# Reading a Nanobody Interface: Variants Against RutF

The target is the NADH-FMN oxidoreductase RutF from Cohaesibacter, of the flavin reductase (DIM6/NTAB) family.

Target sequence, possibly a single domain: MIEATEFRKALGRFATGIAIVTTMDDRDAPVGLTVNSFNSVSLDPPLVLWSLDKSSNQMDAFCSSGFYGVSILAHDQQLASNLFAAMAEDRFEKVEWSAGQTGAPLIDGALARIDCKTEQIIEGGDHVILLGRVVDIAVSEGDPLVYYGGGYRALA

Starting nanobody, numbered sequentially along the chain: QLQLVESGGGLVQPGGSLRLSCEASGFSISPYMLGWYRQAPGKQRELVAFIFTLGSTVYADSVKGRFTISRDNAKNTVYLQMNSLRPEDTAIYYCAAIRVRPGRVSKYWGKGTPVTVSS

Folding the sequences together gives this model.
Amino acid sequence: MIEATEFRKALGRFATGIAIVTTMDDRDAPVGLTVNSFNSVSLDPPLVLWSLDKSSNQMDAFCSSGFYGVSILAHDQQLASNLFAAMAEDRFEKVEWSAGQTGAPLIDGALARIDCKTEQIIEGGDHVILLGRVVDIAVSEGDPLVYYGGGYRALA
Amino acid sequence: QLQLVESGGGLVQPGGSLRLSCEASGFSISPYMLGWYRQAPGKQRELVAFIFTLGSTVYADSVKGRFTISRDNAKNTVYLQMNSLRPEDTAIYYCAAIRVRPGRVSKYWGKGTPVTVSS
Repeated sequence: MIEATEFRKALGRFATGIAIVTTMDDRDAPVGLTVNSFNSVSLDPPLVLWSLDKSSNQMDAFCSSGFYGVSILAHDQQLASNLFAAMAEDRFEKVEWSAGQTGAPLIDGALARIDCKTEQIIEGGDHVILLGRVVDIAVSEGDPLVYYGGGYRALA
Repeated sequence: QLQLVESGGGLVQPGGSLRLSCEASGFSISPYMLGWYRQAPGKQRELVAFIFTLGSTVYADSVKGRFTISRDNAKNTVYLQMNSLRPEDTAIYYCAAIRVRPGRVSKYWGKGTPVTVSS
């Protein structure tokens, strides 16, 4: 049996960026959350993935909309990261964003804004994996917001 | 021709039980995720229970431990067993089927079945 604390400790050794993933619900209200589970999958077709806790109150929106945005955060976007991790009710009022080609919110100032159509939803224990086909991208210069050992870090 | 038809709603006393059924015609539910939603008068429609293609389930906090979603692909039907019903469960209940394929989302909704919980 793997203890959850030891598992998180092991996973914390893998430094990641931080992303905000977003979509729209069936009433056209924006939803989104902070993740570090984003990864690339394929160049042709261009595929990415991330995983979503099935207990999230946004699960229905992400599994039903058919699209999502990924905003890979810059080093100076810790406030946005915290707001979306906490699911703050006013998070879309406190950060600047614009809709992508799919309608997904994309956070202004992010190093990369990746607009996806949902390709497949794969069950994985207490999470689902959302495989996305990239239909548009925008890239900006800057340093990333890094996550390591349970905390934010800067590049050295 | 493609339909979802809910049944099993009605009037029930608090503490009672109902079993809702939703039968699909014109398509197979096998590749679909399925959900039960409800809308009370003057409120927005909300997710009650959701079942993925491989059978894992998710429930709204307000119904956990009382409601159970299940699917029978051979009968092309999704069910909602509702136990320990409360007046706040009063709503019109809808089933939905959702399928995500490359470049396309298919969503189908039933017409709804009313549930009233009152003495």

All structures and outcomes here come from computation, and none has been measured in an experiment.

## Design 1

Is predicted binding lower or higher after mutating G to A at position 103, in the nanobody's CDR3?

Prediction: Higher. G103 grazes target E119, while alanine has no steady partner, so the contacts do not explain the gain. Alanine may restrain this version of the loop. The variant becomes our template, the best design so far, on which we build.

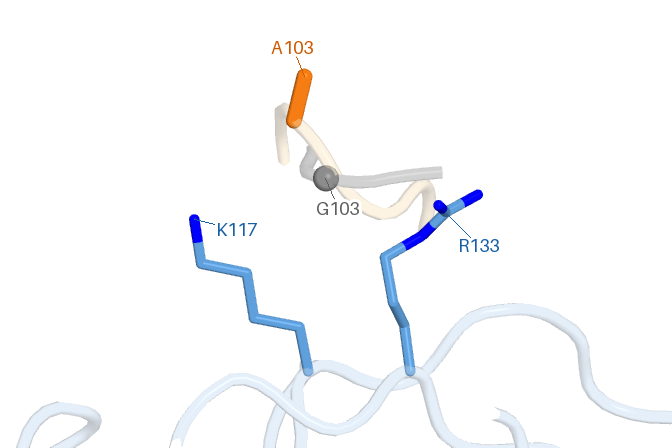
G to A at position 103 with target K117 and R133, the old side chain in gray, the new in orange and the target residues in blue. These views use one predicted model apiece and draw its polar contacts as dashes; the text counts only contacts that most of the models share.

## Design 2

True or false: P to G at position 102, in CDR3, strengthens predicted binding.

Prediction: False; binding weakens. Proline rests against target E119, whereas glycine forms a backbone-to-backbone hydrogen bond with it. However, the pose shifts, and binder S56 loses its backbone hydrogen bond to target E123. In this loop, the new bond apparently does not cover the losses.

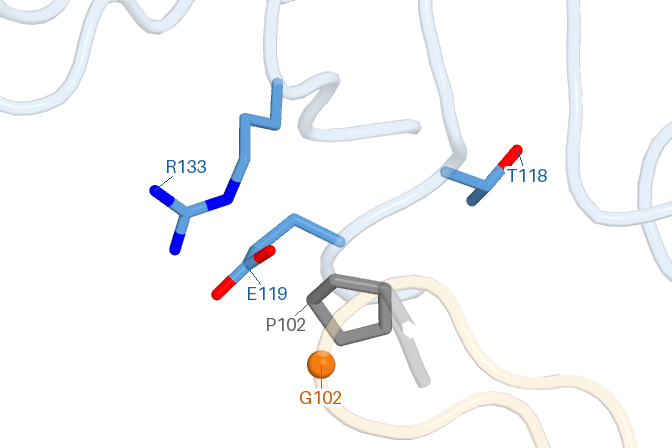
P to G at position 102, with target T118, E119 and R133.

## Design 3

Take P to I at position 31 in CDR1, with P to G at 102, R to G at 104 and V to L at 105 in CDR3. Would you expect less or more avid binding than the template's?

Prediction: Far less avid. No reliable binding arrangement emerges. In the template, P31 and R104 lack steady contacts, P102 lies against target E119, and V105 brushes target S64, S65 and G66. Two added glycines may loosen CDR3 too much, though no mutation is isolated here.

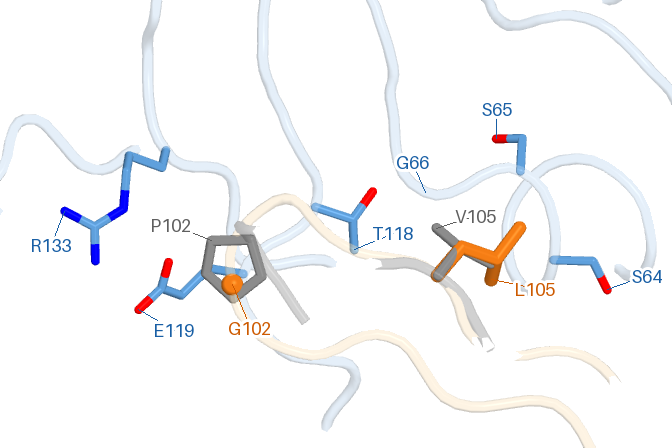
P to G at position 102 and V to L at 105, overlaid on the template's pose, with target S64, S65, G66, T118, E119 and R133.

## Design 4

For predicted binding, is R to Y at position 101 with V to L at 105, both in CDR3, an improvement or a regression?

Prediction: A large regression. R101 only skims target T118, and V105 skims target S64 to G66, yet the variant cannot be placed with confidence. Such light contacts do not explain so large a loss.

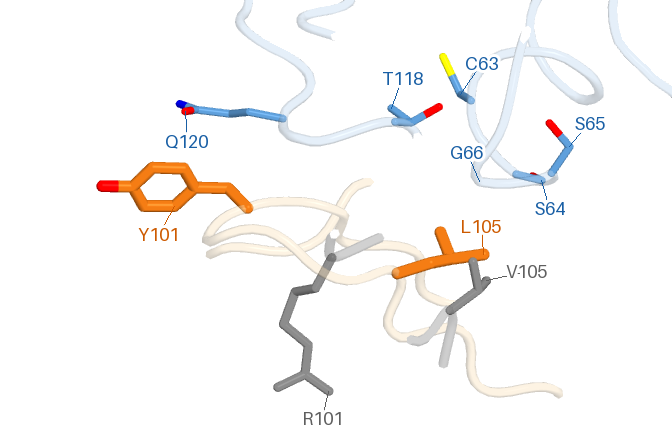
V to L at position 105 and R to Y at 101, with target C63, S64, S65, G66, T118 and Q120.

## Design 5

Is modelled binding lower or higher after V to T at position 100 and P to G at 102, in CDR3?

Prediction: Much lower. The template sets V100 against target T118 and P102 against target E119, both on a strand. With a more polar residue and a more flexible one in their places, no dependable complex appears. The pair may unsettle a loop that still carries A103 and V105.

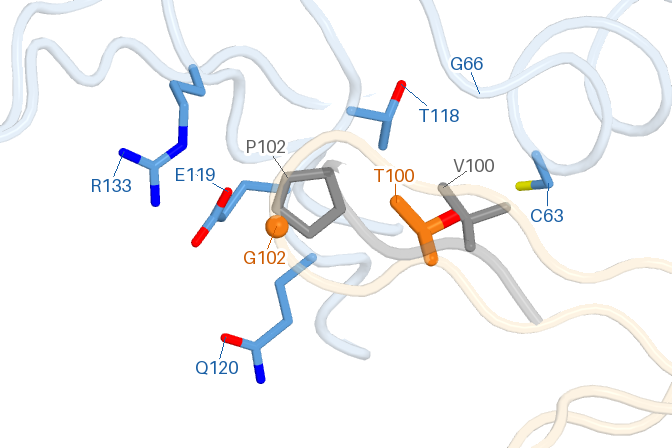
V to T at position 100 and P to G at 102, with target C63, G66, T118, E119, Q120 and R133.

## Design 6

True or false: predicted binding strengthens when CDR3 takes V to T at position 100, P to G at 102, A to G at 103 and V to L at 105.

Prediction: True, binding improves. T100, similar to valine in shape, keeps the contact with target T118. G102 pairs its backbone with that of target E119, and the restored G103 adds a backbone hydrogen bond to the same residue. The longer L105 settles against target G66, which valine only brushed. Binder S56 loses its backbone bond to target E123, but the design still becomes the template.

Compare design 5, which differs only at positions 103 and 105. Glycine may let the backbone follow the target strand while leucine anchors the loop, though we cannot separate their contributions. Notice also that the alanine favored in design 1 is gone: a residue's value can depend on its neighbors.

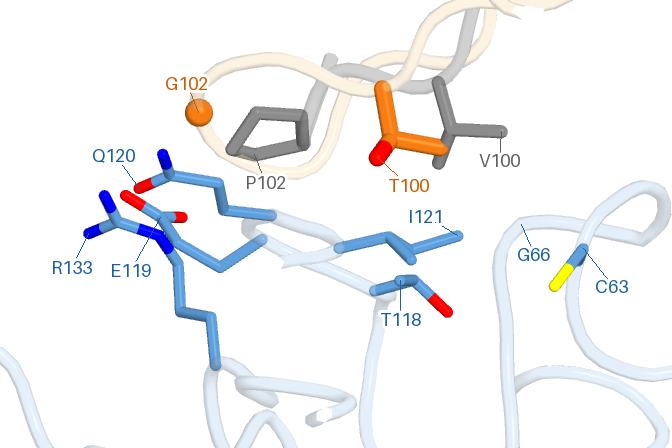
V to T at position 100 and P to G at 102, with target C63, G66, T118, E119, Q120, I121 and R133.

## Design 7

Now combine M to P at position 33 in CDR1 with T to V at 100, R to Y at 101 and R to Q at 104 in CDR3. Is this variant expected to bind less or more avidly?

Prediction: Far less avidly. It has no trustworthy pose. In the template, M33 nestles against target C63 and I121, and T100 against target T118, while both arginines make only glancing contact. Proline lacks methionine's reach and a backbone NH, making it a plausible but unproven cause.

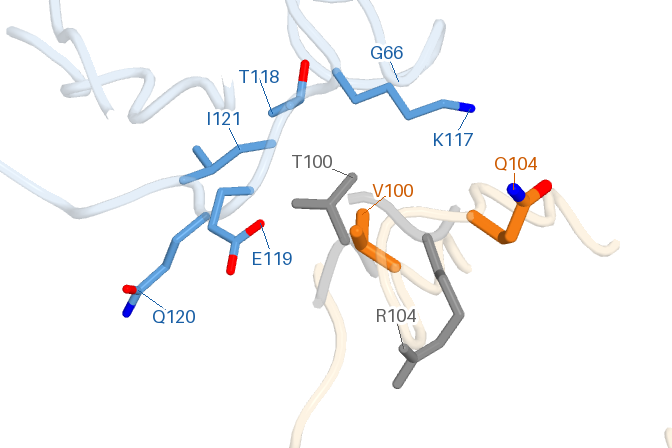
T to V at position 100 and R to Q at 104, with target G66 and K117 through I121.

## Design 8

In modelled binding, is V to T at position 58, in CDR2, an improvement or a regression?

Prediction: A regression. Valine sits against target K54 and M59, and threonine hardly engages either. The two are nearly the same size, so polarity is the likely issue: a hydroxyl suits methionine and the hydrocarbon stem of lysine less well than a methyl does.

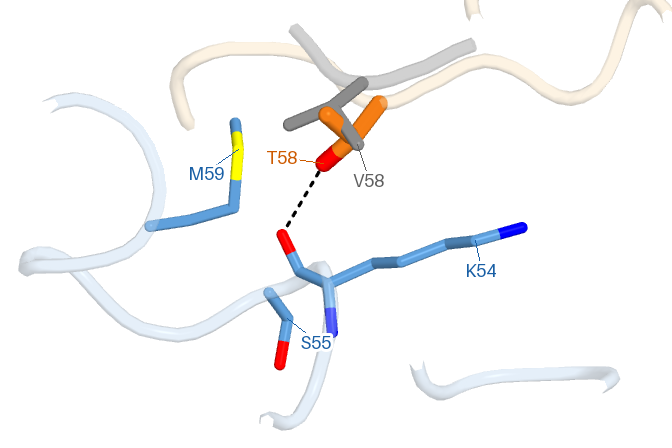
V to T at position 58, with target K54, S55 and M59.

## Design 9

Is predicted binding lower or higher after G to E at position 55 and S to G at 56, in CDR2?

Prediction: Higher. S56 hydrogen-bonds to target K54 and E123, whereas G56 holds E123 through its backbone. Position 55 only grazes E123, before and after, and binder R45 loses its salt bridge to target D26. Glycine may ease the turn, and glutamate may benefit from the positive charge of target K54, but neither is tested alone. Both mutations enter the template.

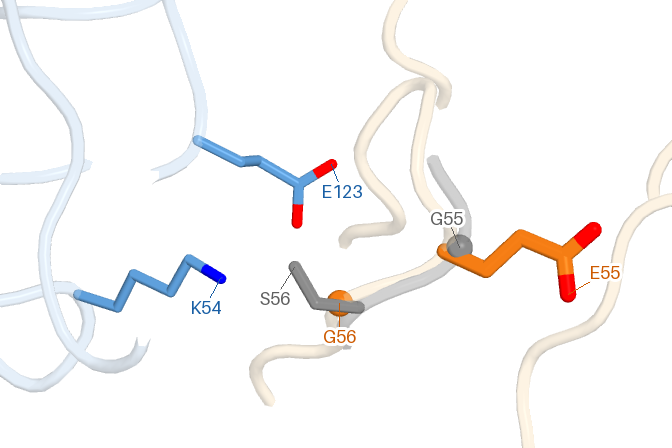
S to G at position 56 and G to E at 55, with target K54 and E123.

## Design 10

True or false: R to Y at position 101 alone, in CDR3, strengthens predicted binding.

Prediction: False; binding is essentially unchanged. The backbone pairing of R101 with target E119 gives way to tyrosine lying against target Q120. Elsewhere, binder M33 gains contact with target C63 as binder F52 loses it. Binder T53 and E55 gain hydrogen bonds to target E123 and K54 respectively, while binder G56 loses its bond to E123 and binder V58 its packing on K54. These exchanges seem to cancel, and the template keeps R101.

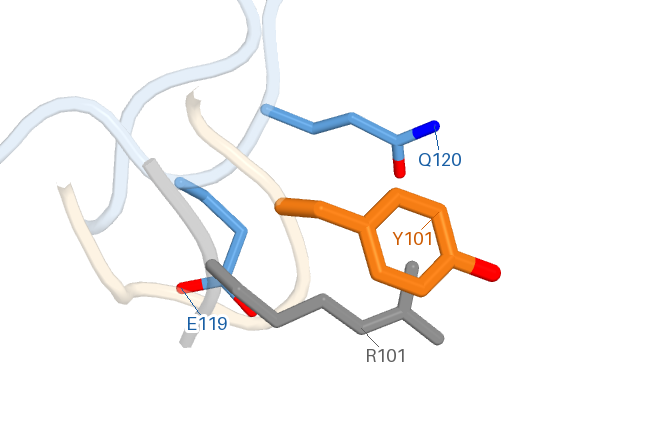
R to Y at position 101, with target E119 and Q120.

## Design 11

Consider G to Y at position 56 and V to E at 58 in CDR2, with R to K at 101 and G to K at 103 in CDR3. Should we expect less or more avid binding?

Prediction: Much less avid. The nanobody adopts a different pose. Y56 meets target K117, R133 and V135, E58 forms a salt bridge with K117, and K103 lies against target W97 and bonds to its backbone. K101 has no steady partner. These contacts apparently cannot replace the backbone bonds to target E119 and E123 and the packing against target K54 and M59.

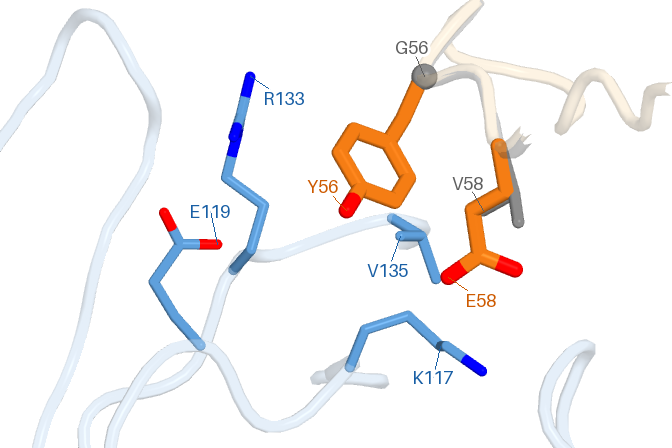
G to Y at position 56 and V to E at 58, with the old binder overlaid on the new pose and target K117, E119, R133 and V135.

## Design 12

Try F to R at position 52 and E to Y at 55 in CDR2, plus R to S at 101 and L to K at 105 in CDR3. Does predicted binding improve or regress?

Prediction: It regresses sharply. No convincing complex forms. The template's F52 ring lies among target K54, C63, E123 and V128, and L105 covers target G66. Placing charges at both packing sites is probably costly, though the other two mutations may contribute.

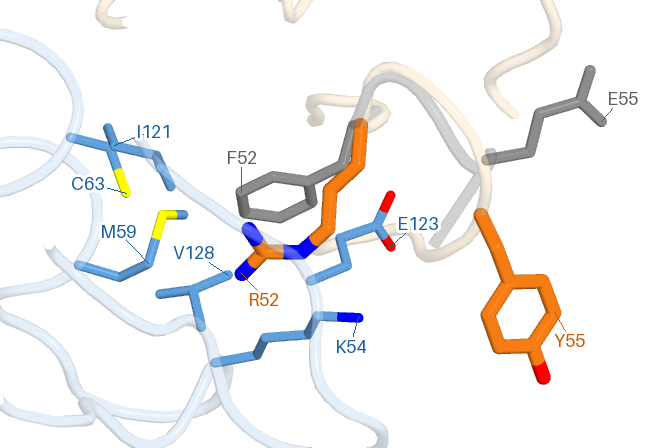
F to R at position 52 and E to Y at 55, overlaid on the template's pose, with target K54, M59, C63, I121, E123 and V128.

## Design 13

Is computed binding lower or higher after E to S at position 55 in CDR2, with I to M at 98, G to D at 103 and K to F at 107 in CDR3?

Prediction: Far lower. The variant's placement is uncertain. In the template, E55 and K107 touch the target only lightly, I98 rests on target S64, and G103 bonds to target E119. Aspartate at 103 could repel that glutamate, one possible cause among several.

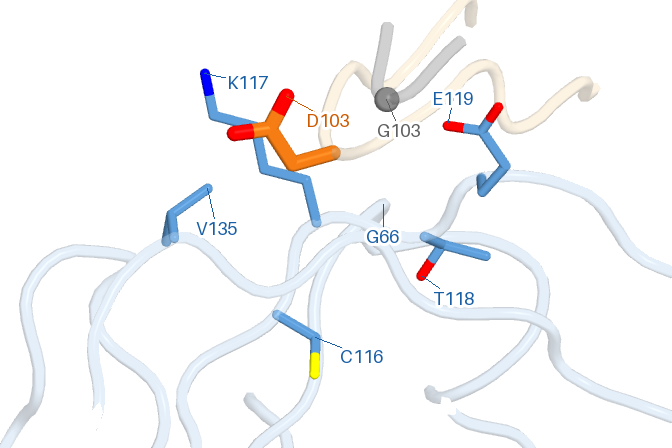
G to D at position 103, overlaid on the template's pose, with target G66, C116 through E119, and V135.

## Design 14

True or false: F to W at position 50 in CDR2, with G to Y at 103 in CDR3, strengthens modelled binding.

Prediction: False; binding becomes much weaker. No reliable pose is found. Tryptophan may be too large where F50 meets target M59, and tyrosine may prevent the close backbone approach of position 103 to target E119.

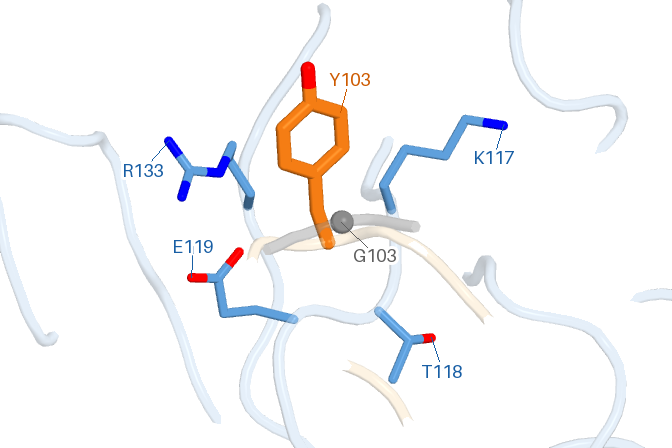
G to Y at position 103, with target K117, T118, E119 and R133.

## Design 15

Suppose CDR2 takes T to D at position 53, L to V at 54 and G to D at 56, while CDR3 takes R to Y at 101. Is the variant expected to bind less or more avidly?

Prediction: Far less avidly. It finds no settled position. The template's T53, L54 and G56 gather around target E123, the last two through backbone hydrogen bonds. Two aspartates beside that carboxylate plausibly repel it. Y101 alone makes little difference in design 10, which points toward the CDR2 mutations.

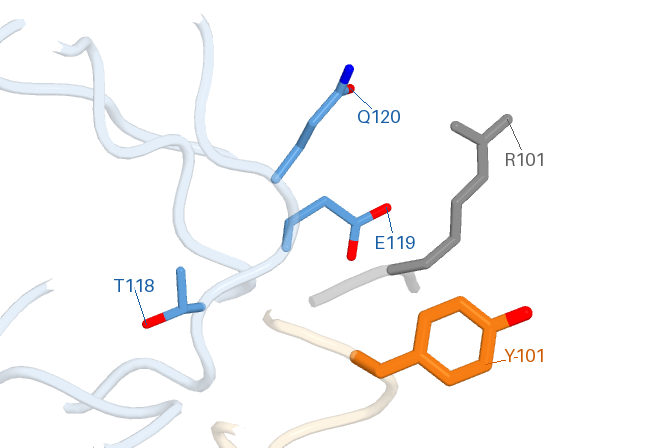
R to Y at position 101, overlaid on the template's pose, with target T118, E119 and Q120.

## Design 16

For predicted binding, is F to T at position 50 with G to R at 56, both in CDR2, an improvement or a regression?

Prediction: A large regression. The complex cannot be modelled confidently. Threonine is probably too short to replace the ring against target M59, and arginine, despite its complementary charge, may distort the turn that holds target E123.

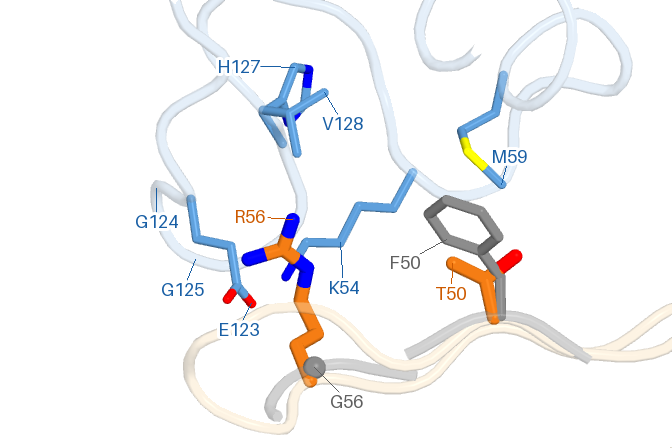
G to R at position 56 and F to T at 50, overlaid on the template's pose, with target K54, M59, E123, G124, G125, H127 and V128.

## Design 17

Is predicted binding lower or higher after F to Y at position 50 and V to I at 58, in CDR2?

Prediction: Much lower. I58 keeps valine's contacts with target K54 and M59. Y50, however, leaves M59 to lie against target D60 and hydrogen-bond to it and to target S64, while binder F52 loses target C63. New polar bonds seem a poor exchange for nonpolar packing here, although the extra bulk of I58 may also matter.

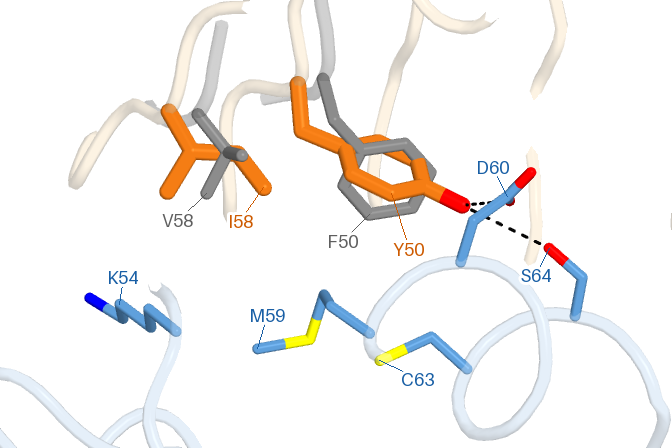
F to Y at position 50 and V to I at 58, with target K54, M59, D60, C63 and S64.

## What does this target want from a binder?

The best of the series is design 9: QLQLVESGGGLVQPGGSLRLSCEASGFSISPYMLGWYRQAPGKQRELVAFIFTLEGTVYADSVKGRFTISRDNAKNTVYLQMNSLRPEDTAIYYCAAIRTRGGRLSKYWGKGTPVTVSS

It differs from the start in carrying E55, G56, T100, G102 and L105. Its predicted binding is far better, and its interface is modelled with moderate confidence.

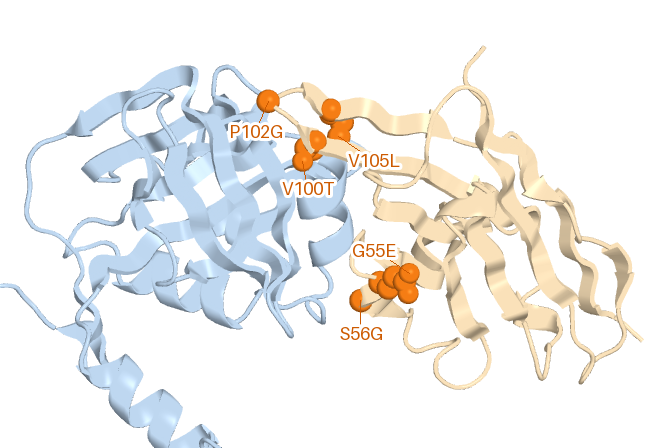
The whole final complex, with the target pale blue, the binder pale orange and the side chains that differ from the start as orange spheres.

The predictions favor meeting the target's two glutamates with backbone. Binder R101, G102 and G103 bond to target E119, flanked by T100 on target T118, L105 on target G66 and I98 on target S64. This loop is favored as a combination, since G102 fares poorly in every design with A103. In CDR2, L54 and a small G56 offer backbone bonds to target E123.

They also favor nonpolar side chains of fitting size: F50 on target M59, V58 on target K54 and M59, F52 among target K54, C63, E123 and V128, and M33 on target I121. In the framework, Y37 and L47 meet target D60 and Q44 meets target R27, though no design varies them.

The predictions disfavor threonine at position 58. With less certainty, because the mutations come in groups, they advise against replacing F50, putting charge at 52 or 105, adding bulk at 56 or 103, and placing aspartate at 53, 56 or 103, close to the target's glutamates.